The target is chorismate lyase from Pseudonocardiaceae.

Target sequence: MIHTKPVTDEYTARADRLARAIRISPRFLDTLTWWCGFPLRRVPRQPDVVHAVTEDEGLLLNLPMGWEVLRRDGYLVPALGEPEPLAAITSLLYLPRLCLTSGQLAELHAGHVTVGVLTDAPRATHYVAYLGTTPGDGVPALRSRATLSPGGQPAVLVEEIVFWHVLTARAPQFLPHARPSAAAR

Starting minibinder: MKKRRTMKFNFKVPKEYAEEFIEVRGEDPNTKVEPIGTNDAEVGVDVTVTRTVDDDDDDADEYLEDADD

Predicted complex (target, then binder):
């Protein structure tokens, strides 16, 4: 049996609220932790690889097209219990601008932390998009793109996917502003 | 039997977003948002979130806290 849920006004309101929260947040992990109400951890999705930036990626990172960055793919899962994916993060790191210490670099390569935890770099969110998908296991609901800019220079380009489970099962209990209201007309 | 779980967060929020950050998080009636300090660039914000947990079947110390006095 395929376990999908119909889209409701409540789910749409939750999506809008979470998108607003992500858009203005200094850190994606902290926002998702607040939303879910429990600690999260990163697990690697794939091994880190060297990636040559595209033209568009280079414009966002202020790098020439074809320059090499480190691509990291990971999930955010609950820190305890079932490691259900809540979000997926793809990040492109230009390590020379990150200026990580040896200890920070070792922590990065261990794979259990996001780069945003390792650096106190300003985040600029470029967009948060509601994807208009039908709710279901492992189905993306929101996508965000942001850059992290230590010292004013972009060093990380990140794409973040929030899965529908976050909206359907992990949302804060919102009363009465979690739902569209006829009285609001 | 239902329990209340309280979690606390500290965010460091750039000043240009601080008012909206407080507004957005505070729209949840189970979230309490308290600015606790500021410097030239950032506002420290304590966020307290309360969740209702069905039954008491886990012993998750870091997720449980005494109810408000």
């Amino acid at each position: 049996m395929i376990h999908t849920k119909p889209v409701t006004d409540e789910y749409t309101a939750r999506a809008d609220r979470l998108a607003r929260a992500i858009r203005i947040s200094p850190r994606f992990l902290d926002t998702l932790t607040w939303w879910c109400g429990f600690p999260l951890r990163r697990v690697p999705r794939q091994p880190d690889v060297v990636h040559a930036v595209t033209e568009d990626e280079g414009l966002l990172l202020n790098l020439p097209m074809g320059w090499e960055v480190l691509r990291r793919d990971g999930y955010l899962v609950p820190a305890l219990g079932e490691p259900e994916p809540l979000a997926a993060i793809t990040s492109l790191l230009y390590l020379p601008r990150l200026c990580l210490t040896s200890g920070q670099l070792a922590e990065l390569h261990a794979g259990h932390v996001t780069v945003g935890v390792l650096t106190d770099a300003p985040r600029a969110t470029h967009y948060v998009a509601y994807l208009g998908t039908t709710p279901g296991d492992g189905v993306p609901a929101l996508r965000s793109r942001a850059t992290l800019s230590p010292g004013g220079q972009p060093a990380v380009l990140v794409e973040e996917i929030v899965f529908w489970h976050v909206l359907t099962a992990r949302a804060p209990q919102f009363l009465p502003h979690a739902r569209p209201s006829a009285a609001a007309r | 039997m239902k329990k209340r779980r309280t979690m606390k967060f500290n965010f460091k929020v750039p000043k240009e977003y601080a008012e909206e950050f407080i507004e957005v998080r505070g729209e949840d009636p189970n979230t309490k948002v308290e600015p606790i300090g500021t410097n030239d660039a950032e506002v420290g914000v304590d966020v307290t979130v309360t969740r209702t947990v069905d039954d008491d079947d886990d012993d998750a110390d870091e997720y449980l806290e005494d109810a408000d006095d």

Every structure here is computed rather than measured, and every outcome comes from comparing how a prediction model rates the interfaces.

## Round 1: E27Q

We begin with E27Q, which is predicted to bind more weakly than the starting design. E27, on the binder's helix, forms salt bridges with the target's R17 and R20. Glutamine is about the same size but uncharged. The variant cannot be placed reliably on the target, so we can't tell whether the missing charge or the new amide is responsible. The starting sequence remains our working design.

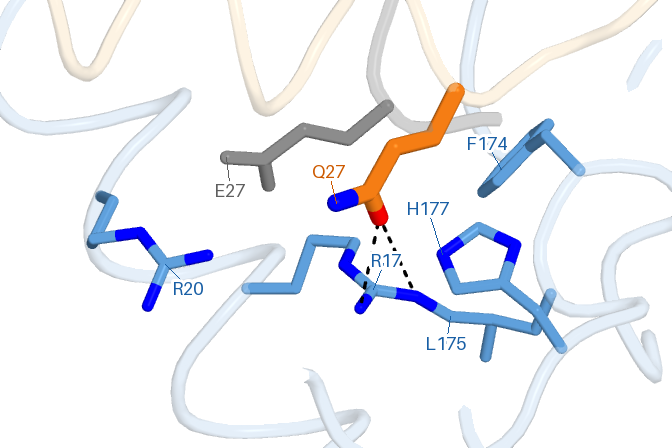
E27Q, with the old side chain in gray, the new one in orange, and target residues including R17, R20 and F174 in blue. The close-ups each come from a single predicted structure, whose polar contacts are dashed; a bond that most other predictions lack is treated as absent in the text.

## Round 2: K12F

K12F scores below the working design. This lysine on the binder's first strand only grazes the target's P26, and with phenylalanine there the binding position becomes uncertain. So faint a contact does little to explain the loss. We keep the lysine.

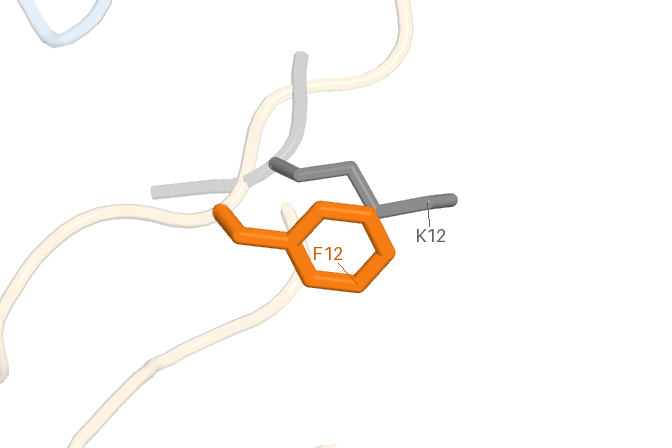
K12F, with no target residue close enough to be drawn.

## Round 3: F9L

F9L is predicted to stabilize the complex greatly. On the first strand, the binder's F9 lies against T33 and W34 of a target helix, and leucine meets the same two residues. With the partners unchanged, the contacts don't explain the gain, though a smaller, more flexible hydrophobic side chain may settle beside the tryptophan more easily than a rigid ring. L9 enters the working design.

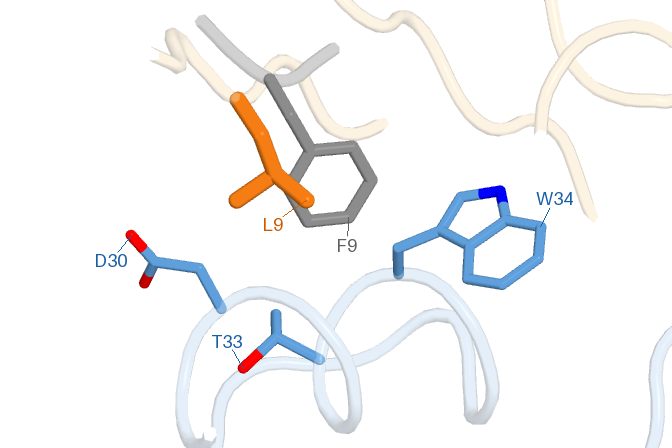
F9L beside the target's D30, T33 and W34.

## Round 4: F21R

With F21R, predicted binding is much weaker. The binder's F21 extends from the helix to rest on the target's P26, a natural pairing of an aromatic ring with a proline. The arginine variant finds no dependable pose. A charge probably suits this nonpolar contact poorly, and it might also disturb the binder's own packing. F21 stays.

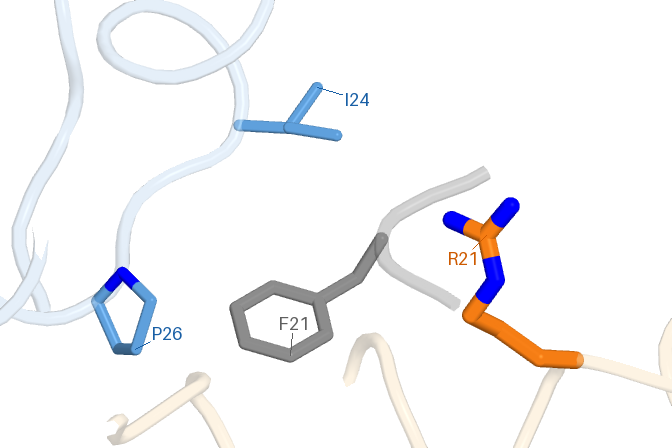
F21R, laid onto the earlier design's pose, near the target's I24 and P26.

## Round 5: F11Y+E23M+A60K

Together, F11Y+E23M+A60K score far below the working design. On the first strand, F11 lies against the target's P26 and D30; tyrosine keeps D30 and hydrogen-bonds to its backbone, but loses P26. On the helix, E23 has a salt bridge with the target's R20, which methionine merely brushes.

In a binder loop, A60 has no lasting contact. Lysine there reaches the target's F38 and P78 and pairs with E84, but also approaches the like-charged R170. Elsewhere, the binder's P29 picks up the target's L175, while its F21 comes off P26. The losses may outweigh the new contacts, but we can't single out one mutation, and we keep none.

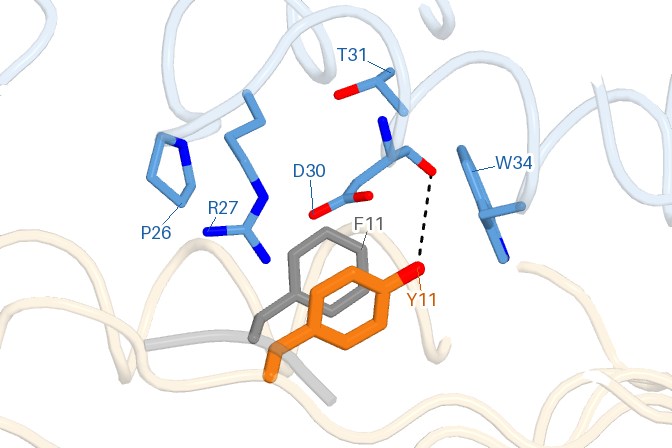
F11Y among the target's P26, R27, D30, T31 and W34.

## Round 6: Y17I

Y17I scores about level with the working design. Y17, on the binder's helix, touches the target's I24, whereas isoleucine touches A21, I24 and W34. That looks like a richer hydrophobic contact, but the binder also sits differently on the target, so this is more than a local exchange. More partners bring no predicted advantage, and we retain Y17.

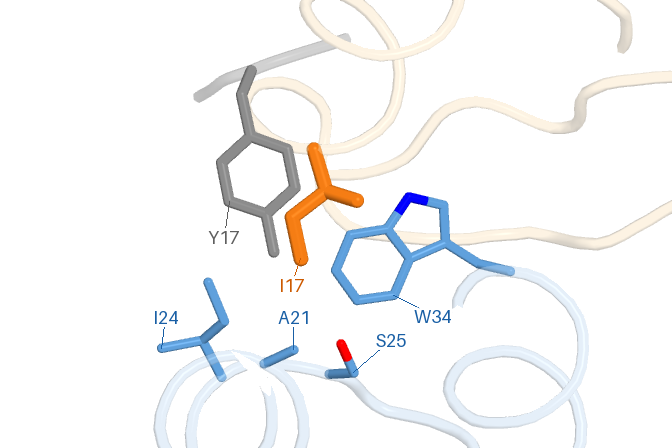
Y17I, with the old binder laid onto the new pose, near the target's A21, I24, S25 and W34.

## Round 7: F11R+E27D+D28N

The combination F11R+E27D+D28N is predicted to destabilize the complex severely. In the working design, F11 covers the target's P26 and D30, E27 pairs with its R17 and leans on F174, and D28, in the loop after the binder's helix, also touches F174. The mutations replace a ring with a positive charge, shorten one acid and neutralize another. Any of these could matter, and without a trustworthy pose we can't separate them. All three are dropped.

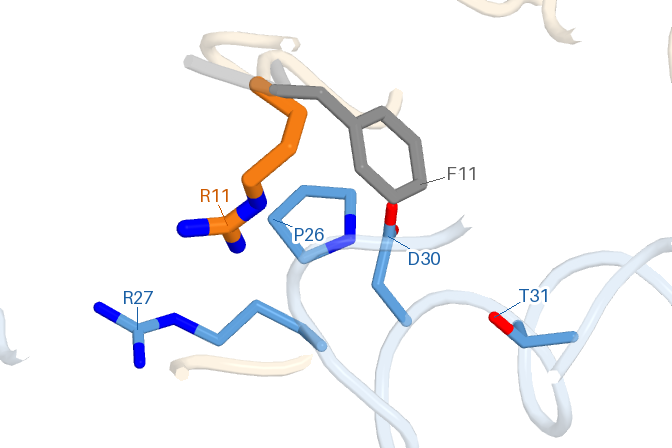
F11R near the target's P26, R27, D30 and T31.

## Round 8: E27K

E27K is predicted to bind far more weakly. The glutamate's salt bridge to the target's R17 is impossible for lysine, and the model no longer settles on a binding position. A positive side chain facing the target's R17 and R20 is likely to be repelled, which would fit a larger loss than we see with neutral glutamine. The working design keeps E27.

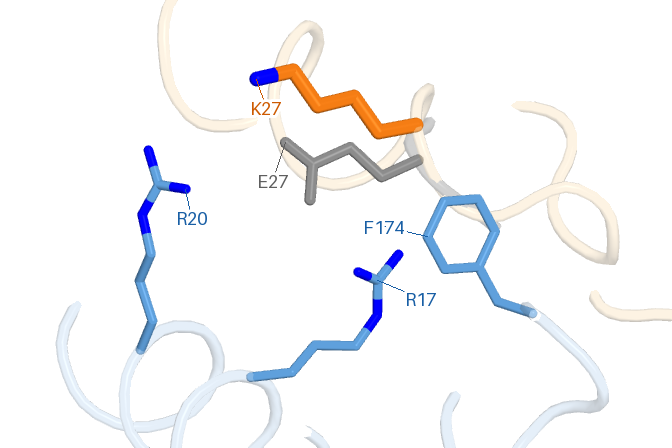
E27K, laid onto the earlier design's pose, beside the target's R17, R20 and F174.

## Round 9: L9V+E27K+D28E

L9V+E27K+D28E scores far below the working design. Valine shortens the side chain that meets the target's T33 and W34, lysine reverses the charge facing its R17, and glutamate lengthens the acid beside its F174. No clear pose emerges. Since E27K alone causes a large drop, we learn little about the other two mutations, and the set is left behind.

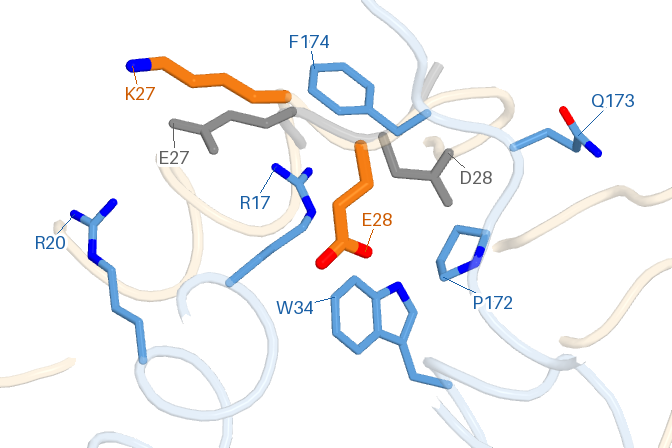
D28E and E27K, laid onto the earlier design's pose, near the target's R17, R20, W34, P172 and F174.

## Round 10: T31L

For T31L, the prediction is a strongly destabilized complex. The binder's T31, on its second strand, makes a hydrogen bond with the target's W34. Leucine has no hydroxyl, takes more room and favors strands less than threonine does. Crowding or a disturbed strand could matter as much as the hydrogen bond, but the modelled pose is too uncertain to say. Threonine remains.

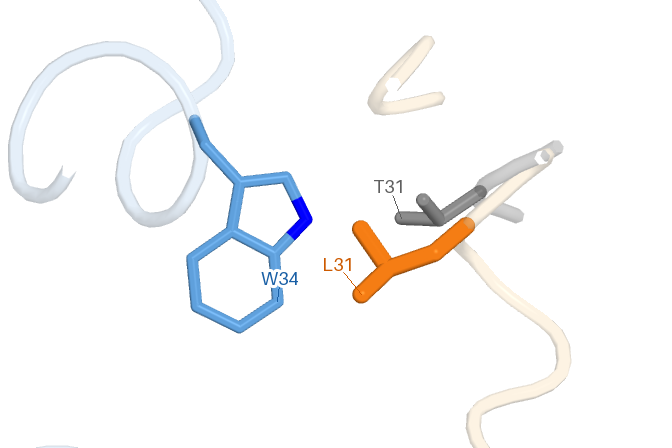
T31L, laid onto the earlier design's pose, next to the target's W34.

## Round 11: R25F

R25F is predicted to bind much more tightly. From the binder's helix, R25 hydrogen-bonds to the target's T31 and lies along W34. Phenylalanine gives up that bond, keeps W34 and adds the target's A21 and I24. Nearby, the binder's V13 gains contact with the target's P26, and its F21 with the target's S25.

Alanine, isoleucine and tryptophan make a hydrophobic patch, and covering it with a ring probably costs less than pulling a charged arginine away from water. We carry F25 forward with L9.

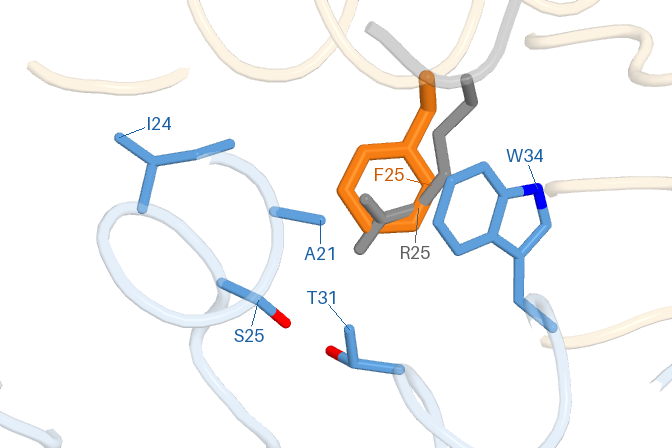
R25F among the target's A21, I24, S25, T31 and W34.

## Round 12: M7I+D28P+P29S

M7I+D28P+P29S scores above the working design. On the first strand, isoleucine keeps methionine's target partners, T33, G37, F38 and P39. More changes in the loop after the helix. D28 only skims the target's R17, W34 and F174, whereas proline sits against W34, P172 and F174. P29 has no consistent contact, but serine hydrogen-bonds to the backbone of the target's Q173, through both its main chain and its side chain, and touches L175.

The binder's F25 adds contacts with the target's S25 and T31 and a backbone hydrogen bond to W34. Meanwhile, the binder's T31 loses its hydrogen bond to W34, and its Y63 leaves the target's F38.

Shifting the proline plausibly puts a nonpolar ring among the target's rings while freeing a backbone NH at position 29. Still, no mutation is tested alone, so the three share the credit and join the working design together.

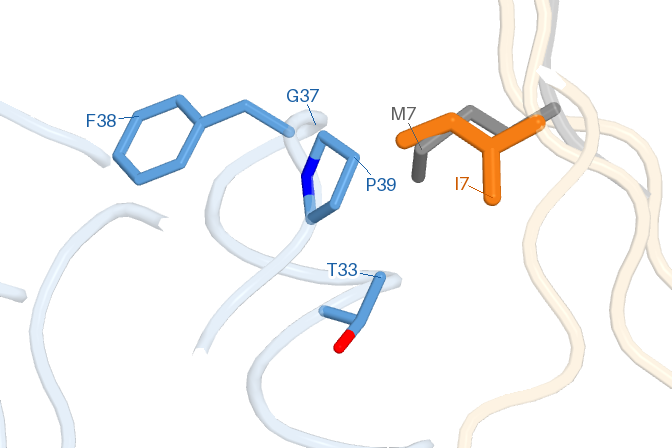
M7I against the target's T33, G37, F38 and P39.

## Round 13: E27A

E27A leaves predicted binding essentially unchanged. Alanine loses the salt bridge to the target's R17 but still touches F174. So the bridge appears dispensable in this design, although glutamine and lysine both score lower in earlier ones. Perhaps a small neutral residue is easier to accommodate, or the new contacts nearby now hold this region. With nothing gained, E27 stays.

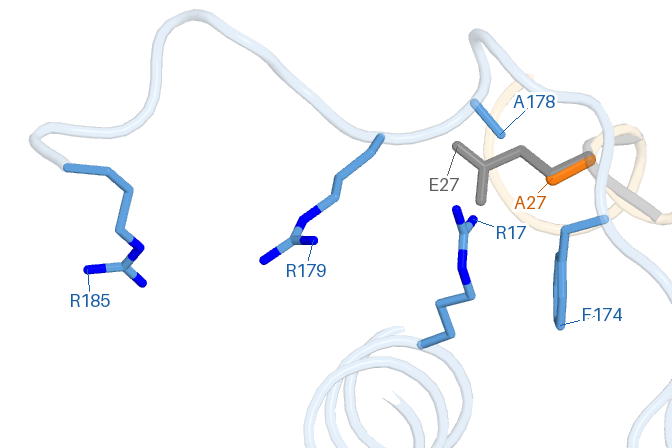
E27A with nearby target residues, including R17 and F174.

## Round 14: F11Y

F11Y, this time alone, is predicted to destabilize the complex. The binder's F11 rests on the target's P26, R27 and D30. Tyrosine keeps P26 and D30 and hydrogen-bonds to the D30 backbone, but loses R27. The binder's N10 gains a backbone hydrogen bond to the target's R27 and its F25 reaches I24, while its F21 slips off the target's S25. The extra hydrogen bonds may not repay the cost of burying a hydroxyl and shifting the packing. We keep phenylalanine.

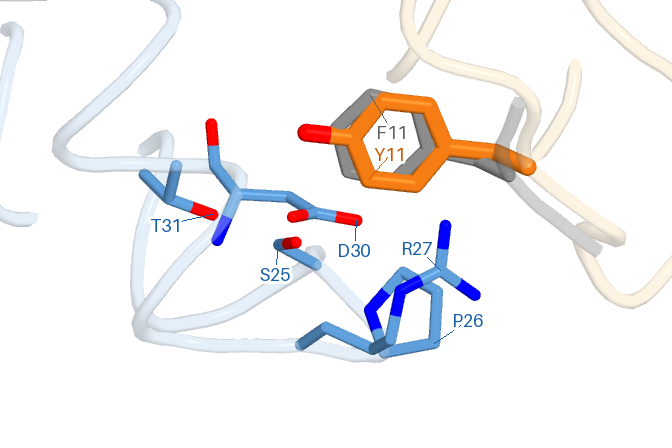
F11Y beside the target's S25, P26, R27, D30 and T31.

## Round 15: F25N

Predicted binding becomes far weaker with F25N. The binder's F25 touches the target's A21, S25, T31 and W34, with a backbone hydrogen bond to W34, and the asparagine variant has no well-defined place on the target. A short polar side chain probably leaves this patch uncovered. Like the comparison with arginine, this points to a preference for a large hydrophobic residue, and F25 is retained.

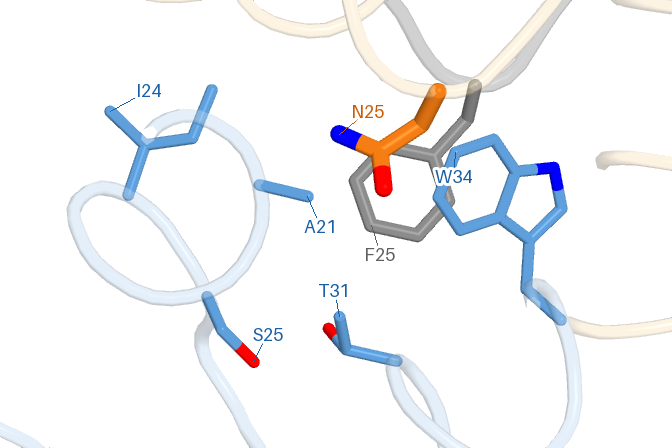
F25N near the target's A21, I24, S25, T31 and W34.

## Round 16: A67L

A67L makes no real difference to the score. The position lies in the binder's C-terminal tail, where neither alanine nor leucine holds a contact with the target. The binder's R51 gains a hydrogen bond to the backbone of the target's R170, with no evident benefit. Added hydrophobic bulk presumably needs a surface to meet, and we leave A67 in place.

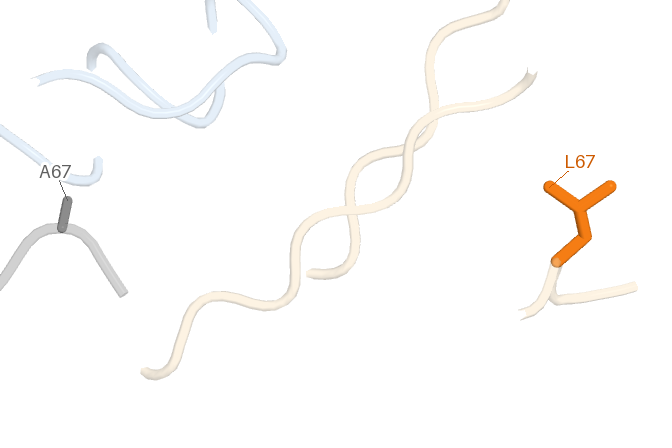
A67L, with the old binder laid onto the new pose and no target residue close enough to be drawn.

## Round 17: R5A+D61S+A67S

R5A+D61S+A67S scores on a par with the working design. R5 is on the binder's first strand, and D61 and A67 are in its tail. None engages the target consistently, before or after mutation, which may be why removing two charges and adding two hydroxyls has so little effect. The working design stands.

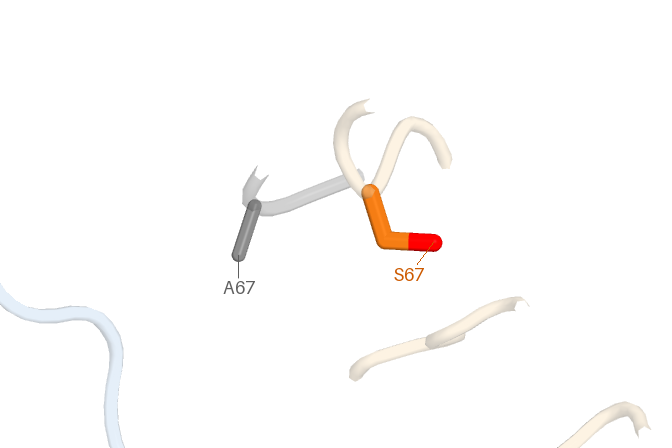
A67S, with the old binder laid onto the new pose and no target residue close enough to be drawn.

## The final design and its interface

Our best design carries M7I+F9L+R25F+D28P+P29S. It has a confidently modelled interface and is predicted to bind far more tightly than the starting design.

Final sequence: MKKRRTIKLNFKVPKEYAEEFIEVFGEPSNTKVEPIGTNDAEVGVDVTVTRTVDDDDDDADEYLEDADD

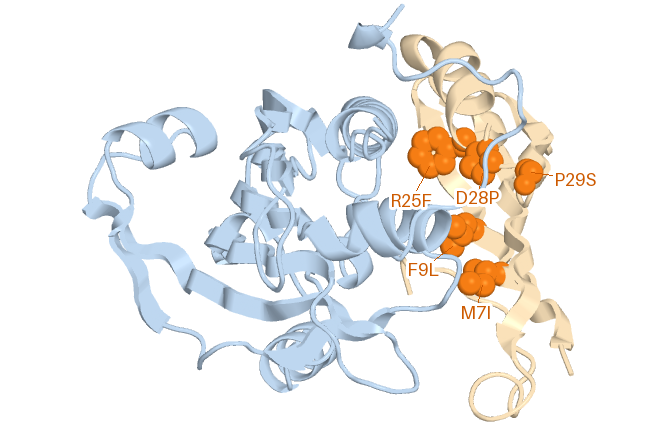
The final complex, with the target in pale blue, the binder in pale orange and the side chains that differ from the start as orange spheres.

So what does this target want? The predictions favor hydrophobic coverage around its W34, which the binder's L9, F25, P28, T31 and V49 all touch. The clearest gains come from leucine at binder position 9 and phenylalanine at 25. Phenylalanine is also favored at 11, against the target's P26, R27 and D30, and at 21, against its S25.

Around that center, the binder's I7 covers the target's G37 to P39, and its Y17 and V24 meet I24. Proline at 28 and serine at 29, favored as a set with I7, fit the target's loop from P172 to L175 through packing and backbone hydrogen bonds. The binder's E20, E23 and E27 complement the target's R20 and R17, although alanine serves as well at 27, and its K12 pairs with the target's D120.

The predictions argue against a positive charge at binder positions 21 and 27, glutamine at 27, a charged or small polar residue at 25, tyrosine at 11, phenylalanine at 12 and leucine at 31. They show little to gain from changing residues that make no contact with the target.